Reading substitutions in a minibinder against a glutaredoxin family protein

The target is a glutaredoxin family protein from Micrococcales.

Target sequence: MEAHDSANGPGRKPTVELLTSPGCHLCDQARIDLASVTDPLGITVHEINVEDHLDLLKQHAEEIPVVRIDGVPRDFWRVDTVRISRILRGILEGHDPEEG

Starting binder sequence: SAKVEAAIEEEFYRLMEMFRVYARSKGGEHSKEELVKLIEEFMKENGYDLPEEFWNEFRERAKKSPAAIAAFADVFIEYMLRLAQ

Predicted starting complex, target first:
Amino acid sequence: MEAHDSANGPGRKPTVELLTSPGCHLCDQARIDLASVTDPLGITVHEINVEDHLDLLKQHAEEIPVVRIDGVPRDFWRVDTVRISRILRGILEGHDPEEG
Amino acid sequence: SAKVEAAIEEEFYRLMEMFRVYARSKGGEHSKEELVKLIEEFMKENGYDLPEEFWNEFRERAKKSPAAIAAFADVFIEYMLRLAQ
Repeated sequence: MEAHDSANGPGRKPTVELLTSPGCHLCDQARIDLASVTDPLGITVHEINVEDHLDLLKQHAEEIPVVRIDGVPRDFWRVDTVRISRILRGILEGHDPEEG
Repeated sequence: SAKVEAAIEEEFYRLMEMFRVYARSKGGEHSKEELVKLIEEFMKENGYDLPEEFWNEFRERAKKSPAAIAAFADVFIEYMLRLAQ
């Protein structure tokens, strides 16, 4: 029998993606800011070059950098580290993510 | 200098949040080339009297970028840093 202090069931590691384009100065800053949140949580960021994906390019080119968590865009242009941290910690604790 | 760069970046983010509203008021979808024109119009309406050299550099970078806004960020931040110099 497992069931201990976990109030909402077992947590899991979210998938965190950063959608970028080469030569994008905003993306450089977002990479730093996102790592400041994900590194302490042991979460790997998967960087996606939108130029390699026509659907993402068409959909997101003017919004890059984009932070996606479990496939859902959560931030555009800059990373709100407080809000992103809250979302990621909630998922790790077994909560459903909500927009803050 | 790091404080100055941060201030310029904050000004850029503020302008782009306002631009998002402005661009939406002009239609729901815009090509990169349309966004370049809208950015120029928006900036002039918001009191940024930038020289033609700035706009030429912006247009050139936008041609080489998949994104007008990302190209604008690069040119704007570089230009404002030079002015703060």

Every structure and outcome here is a computed prediction, and none has been confirmed by experiment.

Is predicted binding impaired by the binder substitution E9Y?

Result: Not at all; it is greatly enhanced. Glu9, in the binder's first helix, has no steady contact with the target. Tyr9 hydrogen bonds to the backbone of target His25 and rests against target Leu26 and Gln29, probably because it combines a broad ring with a polar tip. This mutant becomes the parent sequence, the best so far, on which further substitutions are made.

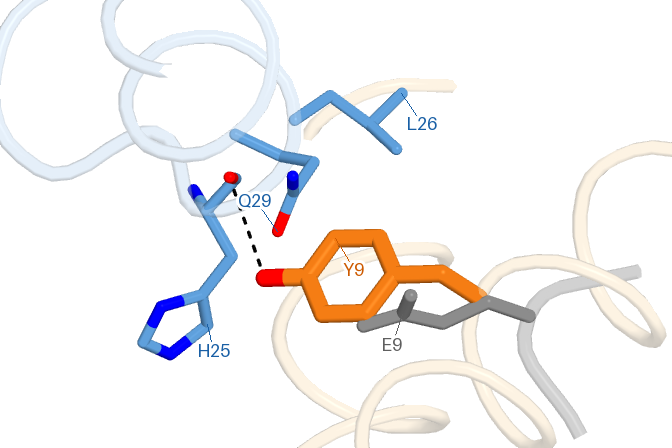
E9Y, with the old side chain in gray, the new one in orange, and target His25, Leu26 and Gln29 in blue. Dashes in these pictures mark polar contacts in a single prediction; some don't hold up in repeat predictions, and the text doesn't count them.

Does A67S+D74E impair binding of this binder to the target?

Result: Yes, predicted binding is severely impaired, and the parent stays. In the binder's loop before helix 4, Ser67 replaces alanine's packing with hydrogen bonds to target Glu62 and the backbone of target Ala61. In helix 4, Glu74 still touches target His25 but lacks Asp74's hydrogen bond to its backbone. Contacts with target Glu51 and Ile64 also go. The longer acid may overshoot its partner, though this pair alone cannot assign blame.

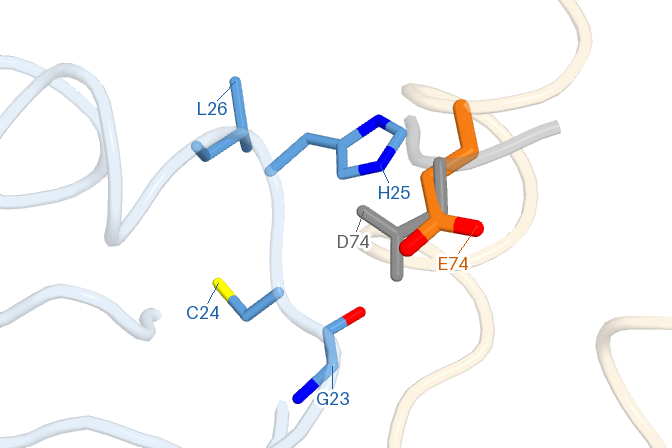
D74E beside target Gly23, Cys24, His25 and Leu26.

True or false: I77M would cost the binder some of its binding to the target.

Result: True, the predicted loss is large. Ile77, in binder helix 4, only grazes target His25 and Leu26, and Met77 finds no steady contact. Such light contacts do not explain so large an effect, although branched isoleucine may fit here better than flexible methionine. Ile77 is kept.

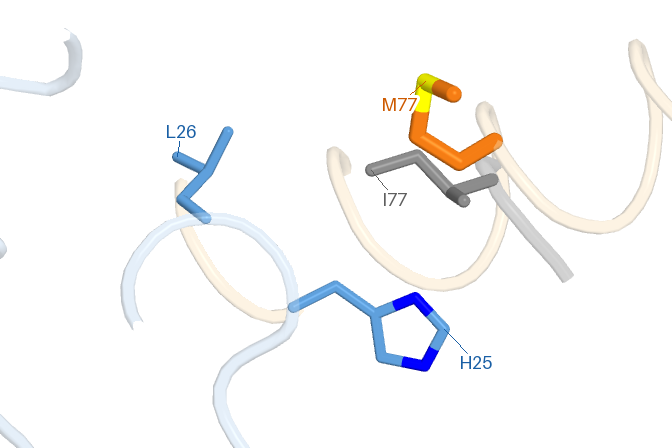
I77M near target His25 and Leu26.

Is binding impaired by Y13A?

Result: Yes, it is predicted to be heavily impaired. Ala13, in binder helix 1, still touches target Arg78 as the tyrosine does, but the salt bridge from binder Glu10 to that arginine disappears. Binder Pro66 and Ala70 also lose target Glu51 and Ile64, respectively. The ring may help position the arginine and seat the whole binder, and Tyr13 stays.

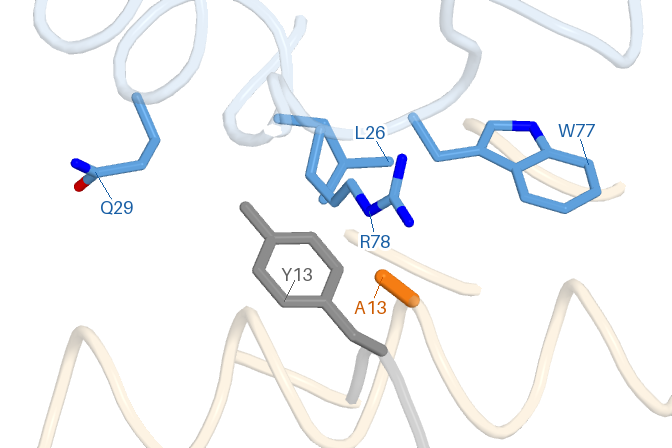
Y13A with target Leu26, Gln29, Trp77 and Arg78.

Does A73M impair binding to the target?

Result: Yes, modelled binding falls sharply. Ala73, in binder helix 4, sits against target Leu26. With methionine there, the binder cannot be placed reliably on the target, so there are no new contacts to interpret. A plausible reading is that the space admits only a small side chain. The parent keeps alanine.

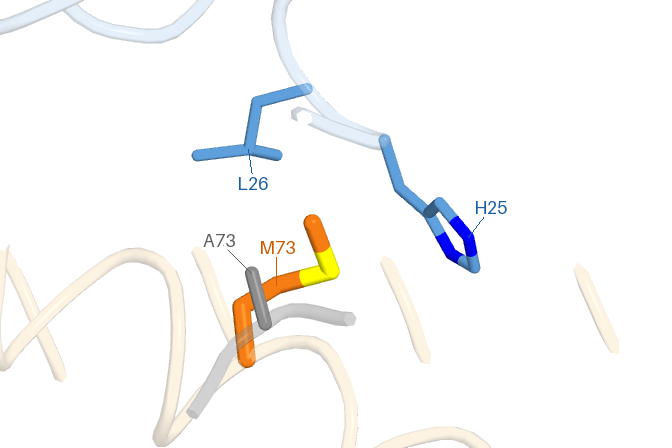
A73M next to target His25 and Leu26.

True or false: Y9R would cost the binder some of its binding.

Result: True, some predicted binding is lost. Binder Arg9 touches target Gln29 and hydrogen bonds to it, but gives up tyrosine's contacts with target Leu26 and the His25 backbone. A long polar side chain apparently reaches this patch without covering it as the ring does. Tyr9 remains.

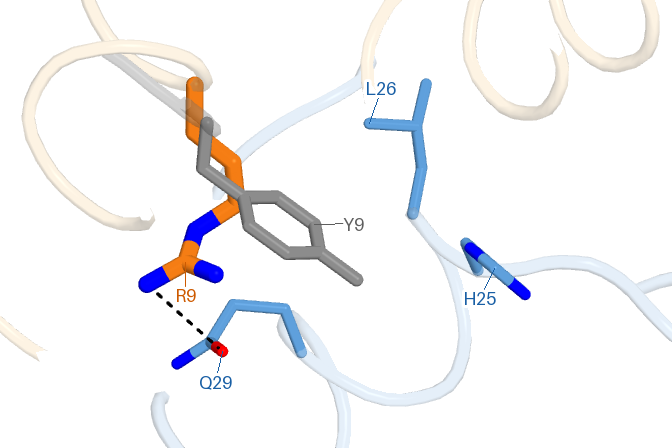
Y9R facing target His25, Leu26 and Gln29.

Is binding impaired by A67S+A70N?

Result: No; it is predicted to be enhanced, and this mutant becomes the parent sequence. Binder Ser67 again hydrogen bonds to target Glu62 and the Ala61 backbone. Nearby, binder Asn70 hydrogen bonds to the backbone of target Ile64, a residue Ala70 simply leans on. Binder Ile69 gains packing against target Glu62, while binder Pro66 leaves target Glu51.

Small polar side chains seem to suit this target loop, though neither substitution can take sole credit. Since A67S occurs in both pairs, D74E is the likelier cause of the earlier loss.

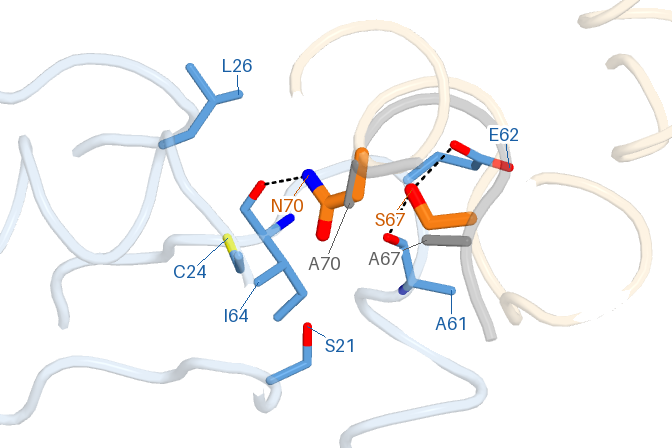
A67S+A70N among target residues including Cys24, Ala61, Glu62 and Ile64.

Does Y9E impair binding of the new parent?

Result: Yes, computed binding is greatly impaired, so Tyr9 stays. Restoring the starting glutamate removes this position's contacts with target His25, Leu26 and Gln29. Binder Asp74 also loses its hydrogen bond to the His25 backbone, and binder Glu78 loses its hold on the same residue. Tyrosine thus appears to support a whole cluster of interactions.

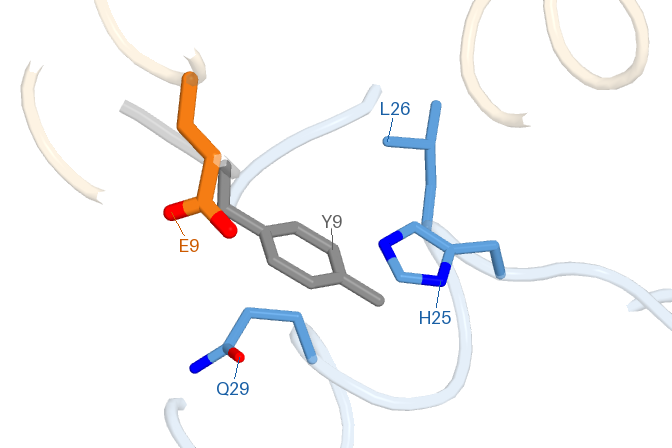
Y9E alongside target His25, Leu26 and Gln29.

True or false: E78P would weaken binding to the target.

Result: True, binding is predicted to weaken. Glu78, in binder helix 4, both touches target His25 and hydrogen bonds to it, whereas Pro78 only touches it. Binder Asp74 picks up a hydrogen bond to the histidine, but binder Tyr9 and Ile69 lose some packing. Proline removes a polar partner and may also distort the helix. Glu78 is retained.

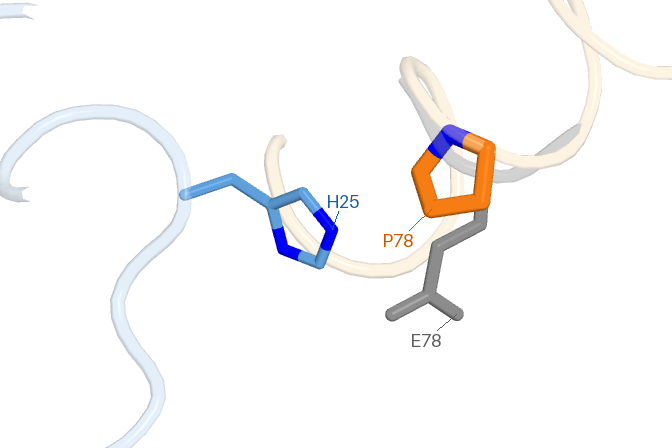
E78P beside target His25.

Is binding impaired by D74L?

Result: Yes, severely so in the prediction. Binder Leu74 lies against target His25, but its side chain cannot hydrogen bond to the backbone. Binder Tyr9 loses target His25 and Leu26, and new contacts from binder Asn70 to target Cys24, His25 and Leu26 do not compensate. Together with the D74E pair, this suggests that both the short reach and the polarity of Asp74 matter. The parent is unchanged.

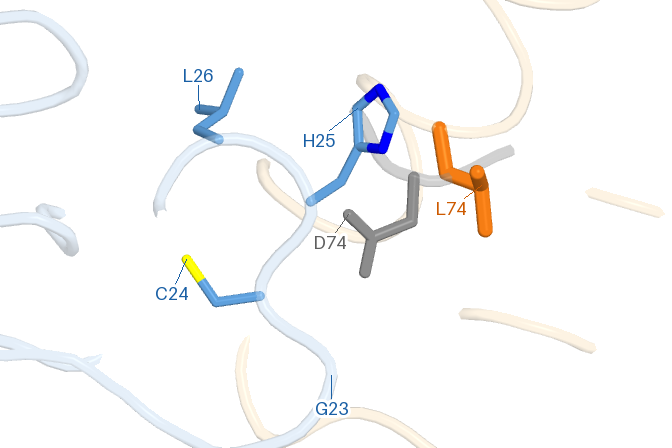
D74L with target Gly23, Cys24, His25 and Leu26.

Does R20F+I69E impair binding of this binder to the target?

Result: Yes, predicted binding drops steeply, and neither substitution is kept. In binder helix 1, Phe20 meets target Trp77, where Arg20 only brushes target Phe76. In helix 4, Glu69 keeps contact with Trp77 but loses isoleucine's packing and backbone hydrogen bond with target Glu62. Other contacts rearrange, with binder Leu35 also leaving Glu62. Repulsion between the two glutamates is a reasonable suspect, but its effect is not isolated.

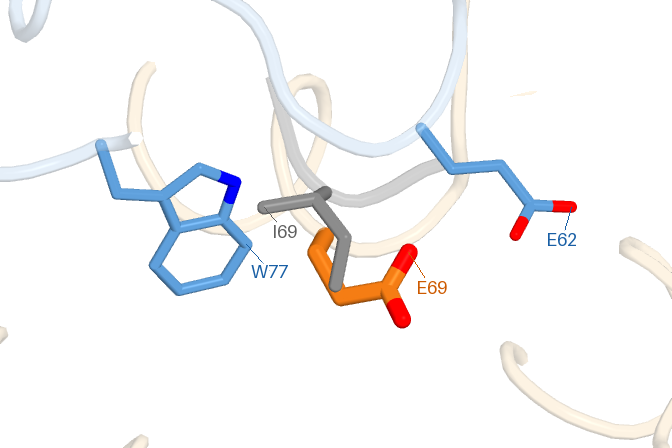
I69E near target Glu62 and Trp77.

True or false: F12L would cost the binder some of its binding to the target.

Result: False; it gains predicted binding and becomes the parent sequence. Phe12, in binder helix 1, presses on target Leu26, which Leu12 hardly reaches. The gains appear further along the helix, where binder Tyr13 and Met16 now meet Leu26 and binder Arg20 meets target Trp77, although binder Tyr9 loses its packing against target His25. The smaller side chain may let its neighbours settle closer.

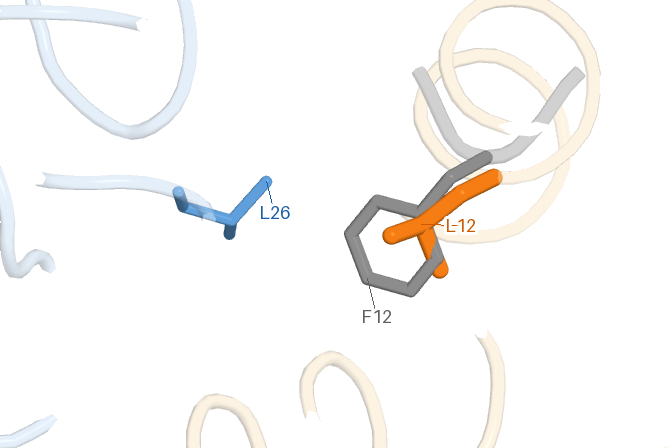
F12L next to target Leu26.

Is binding impaired by A68Y+N70I?

Result: Yes, modelled binding is impaired. In binder helix 4, Tyr68 lies against target Glu62 in place of Ala68's backbone hydrogen bond, and binder Ser67 and Ile69 lose their hydrogen bonds to Glu62 too. Binder Asn70 rests on target Cys24 in this parent; Ile70 keeps that contact and adds target Ile64. The extra packing seems a poor trade for the polar network, though the substitutions are not tested separately. Both are dropped.

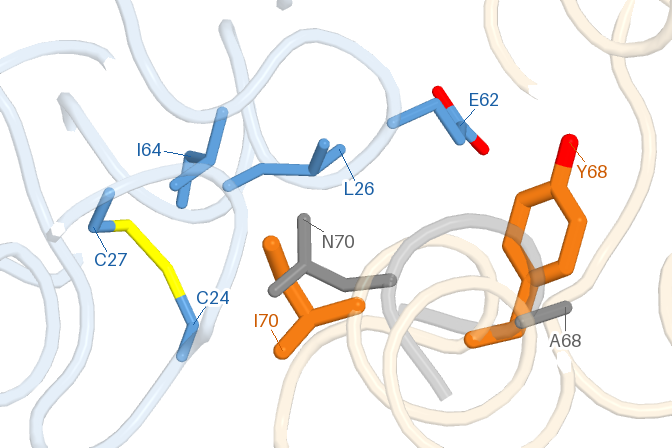
A68Y+N70I among target Cys24, Leu26, Cys27, Glu62 and Ile64.

Does I69A impair binding to the target?

Result: No; predicted binding is left about the same. Binder Ala69 gives up packing against target Glu62 and Trp77, and binder Asn70 leaves target Cys24. The backbone hydrogen bond from position 69 to Glu62 survives, suggesting that the main chain matters more here than side-chain bulk. With no clear gain, the parent keeps Ile69.

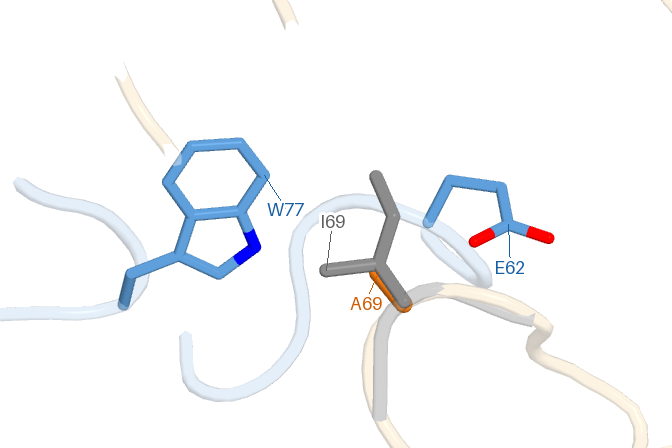
I69A with target Glu62 and Trp77.

True or false: H30T+I69L would cost the binder some of its binding.

Result: False; computed binding is roughly retained. Binder position 30 lies in a loop, with no steady target contact as either residue. Binder Leu69 reproduces isoleucine's contacts with target Glu62 and Trp77, as one might expect of a similar nonpolar side chain. Binder Pro66 gains target Glu51, while binder Tyr9 loses its hydrogen bond to target His25. The parent stands.

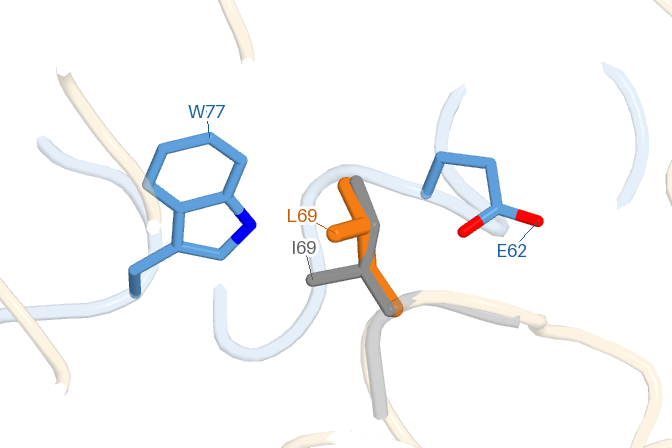
I69L beside target Glu62 and Trp77.

Is binding impaired by A73D?

Result: Yes, it is expected to be impaired. Binder Asp73 still touches target Leu26, but binder Tyr9 loses its hydrogen bond and binder Arg20 leaves target Phe76. A charge is probably unwelcome against the nonpolar leucine. Read alongside A73M, this points to a small, uncharged residue, and Ala73 stays.

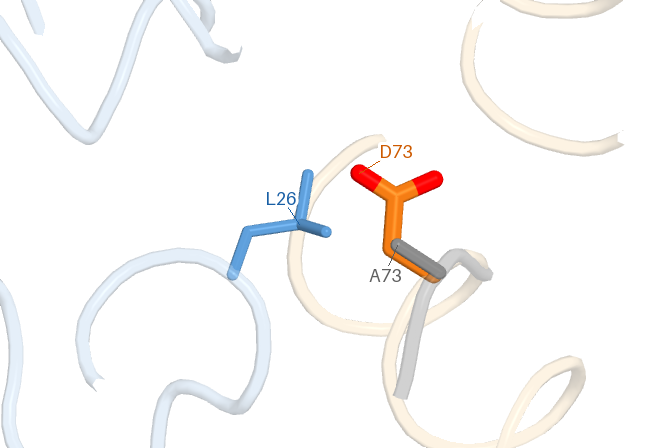
A73D facing target Leu26.

Does R20Y+K32R impair binding of this binder to the target?

Result: No; binding is predicted to stay essentially intact. Binder Tyr20 keeps arginine's contact with target Trp77 but not with target Phe76. In binder helix 2, position 32 only skims target Glu62, whether lysine or arginine. Binder Tyr9 again loses its hydrogen bond without an evident penalty, hinting that its ring packing matters more. Neither substitution is carried forward.

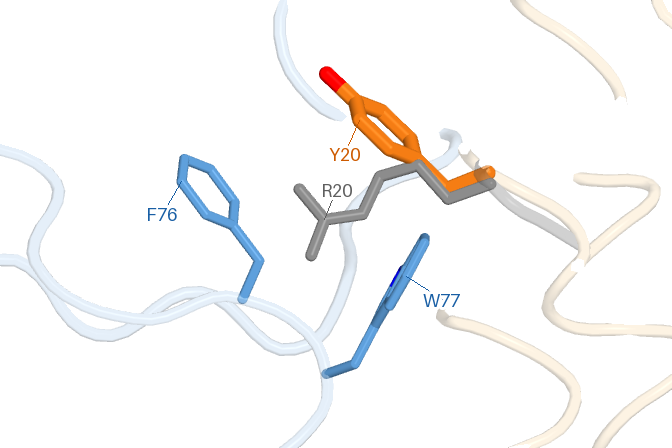
R20Y near target Phe76 and Trp77.

True or false: E17K+E78Q would weaken binding to the target.

Result: True, predicted binding declines, and the parent is kept. Position 17, in binder helix 1, has only glancing contact with target Trp77 before and after. Binder Gln78 stays against target His25 but loses the hydrogen bond, while binder Asp74 gains one to that histidine and Tyr9 loses its own. The resemblance to E78P suggests that glutamate is the preferred partner, though the charge reversal at position 17 may contribute.

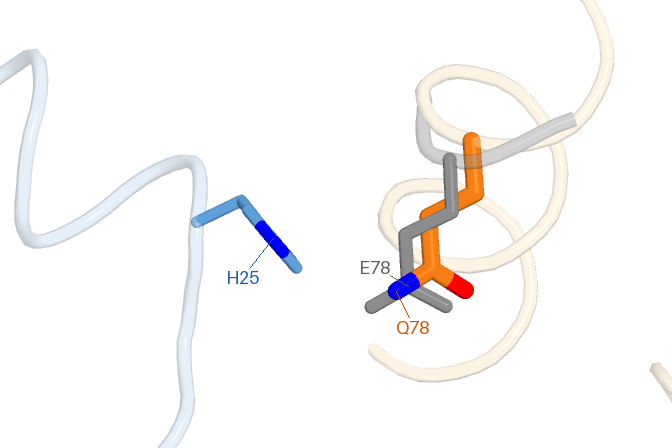
E78Q next to target His25.

Is binding impaired by N70S?

Result: No, modelled binding is more or less preserved. Binder Ser70 touches target Ile64 instead of target Cys24, and binder Tyr9 loses its hydrogen bond to target His25. Position 70 seems able to accommodate either small polar residue, and Asn70 remains.

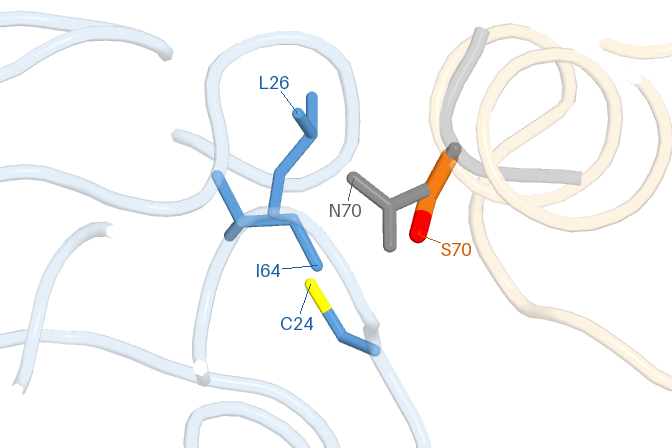
N70S with target Cys24, Leu26 and Ile64.

The best design overall is E9Y+F12L+A67S+A70N. It has a confidently modelled interface and is predicted to bind far better than the starting binder.

Final binder sequence: SAKVEAAIYEELYRLMEMFRVYARSKGGEHSKEELVKLIEEFMKENGYDLPEEFWNEFRERAKKSPSAINAFADVFIEYMLRLAQ

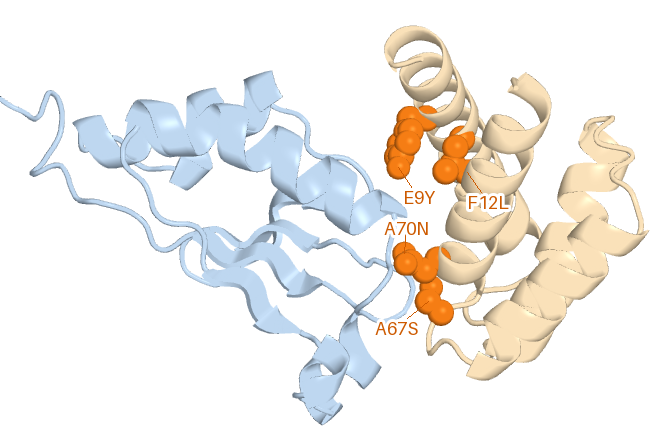
The whole final complex, with the target in pale blue, the binder in pale orange and the side chains of E9Y+F12L+A67S+A70N as orange spheres.

What, then, does this target want from a binder? The predictions favor surrounding target His25 and Leu26 from binder helices 1 and 4. That means tyrosine at binder position 9, a small alanine at 73, a short aspartate at 74 to reach the His25 backbone, isoleucine at 77 and glutamate at 78. At binder position 12 they prefer leucine to phenylalanine, possibly because it lets Tyr13 and Met16 reach the target's leucine.

Toward target Phe76, Trp77 and Arg78, the predictions favor keeping the ring of binder Tyr13. Binder Glu10 and Met16 also make contacts there but are never varied, while binder position 20 appears to accept arginine or tyrosine. Along the target loop from Ala61 to Ile64, they favor small polar residues at binder positions 67 and 70, with backbone hydrogen bonds from 68 and 69 to target Glu62. Isoleucine, leucine and alanine all serve at 69.

In the binder, the predictions disfavor charged residues at 9, alanine at 13, bulk or charge at 73, leucine at 74, methionine at 77 and proline at 78. With less certainty, because the evidence comes from paired substitutions, they also argue against a large ring at 68, glutamate at 69 or 74, and glutamine at 78.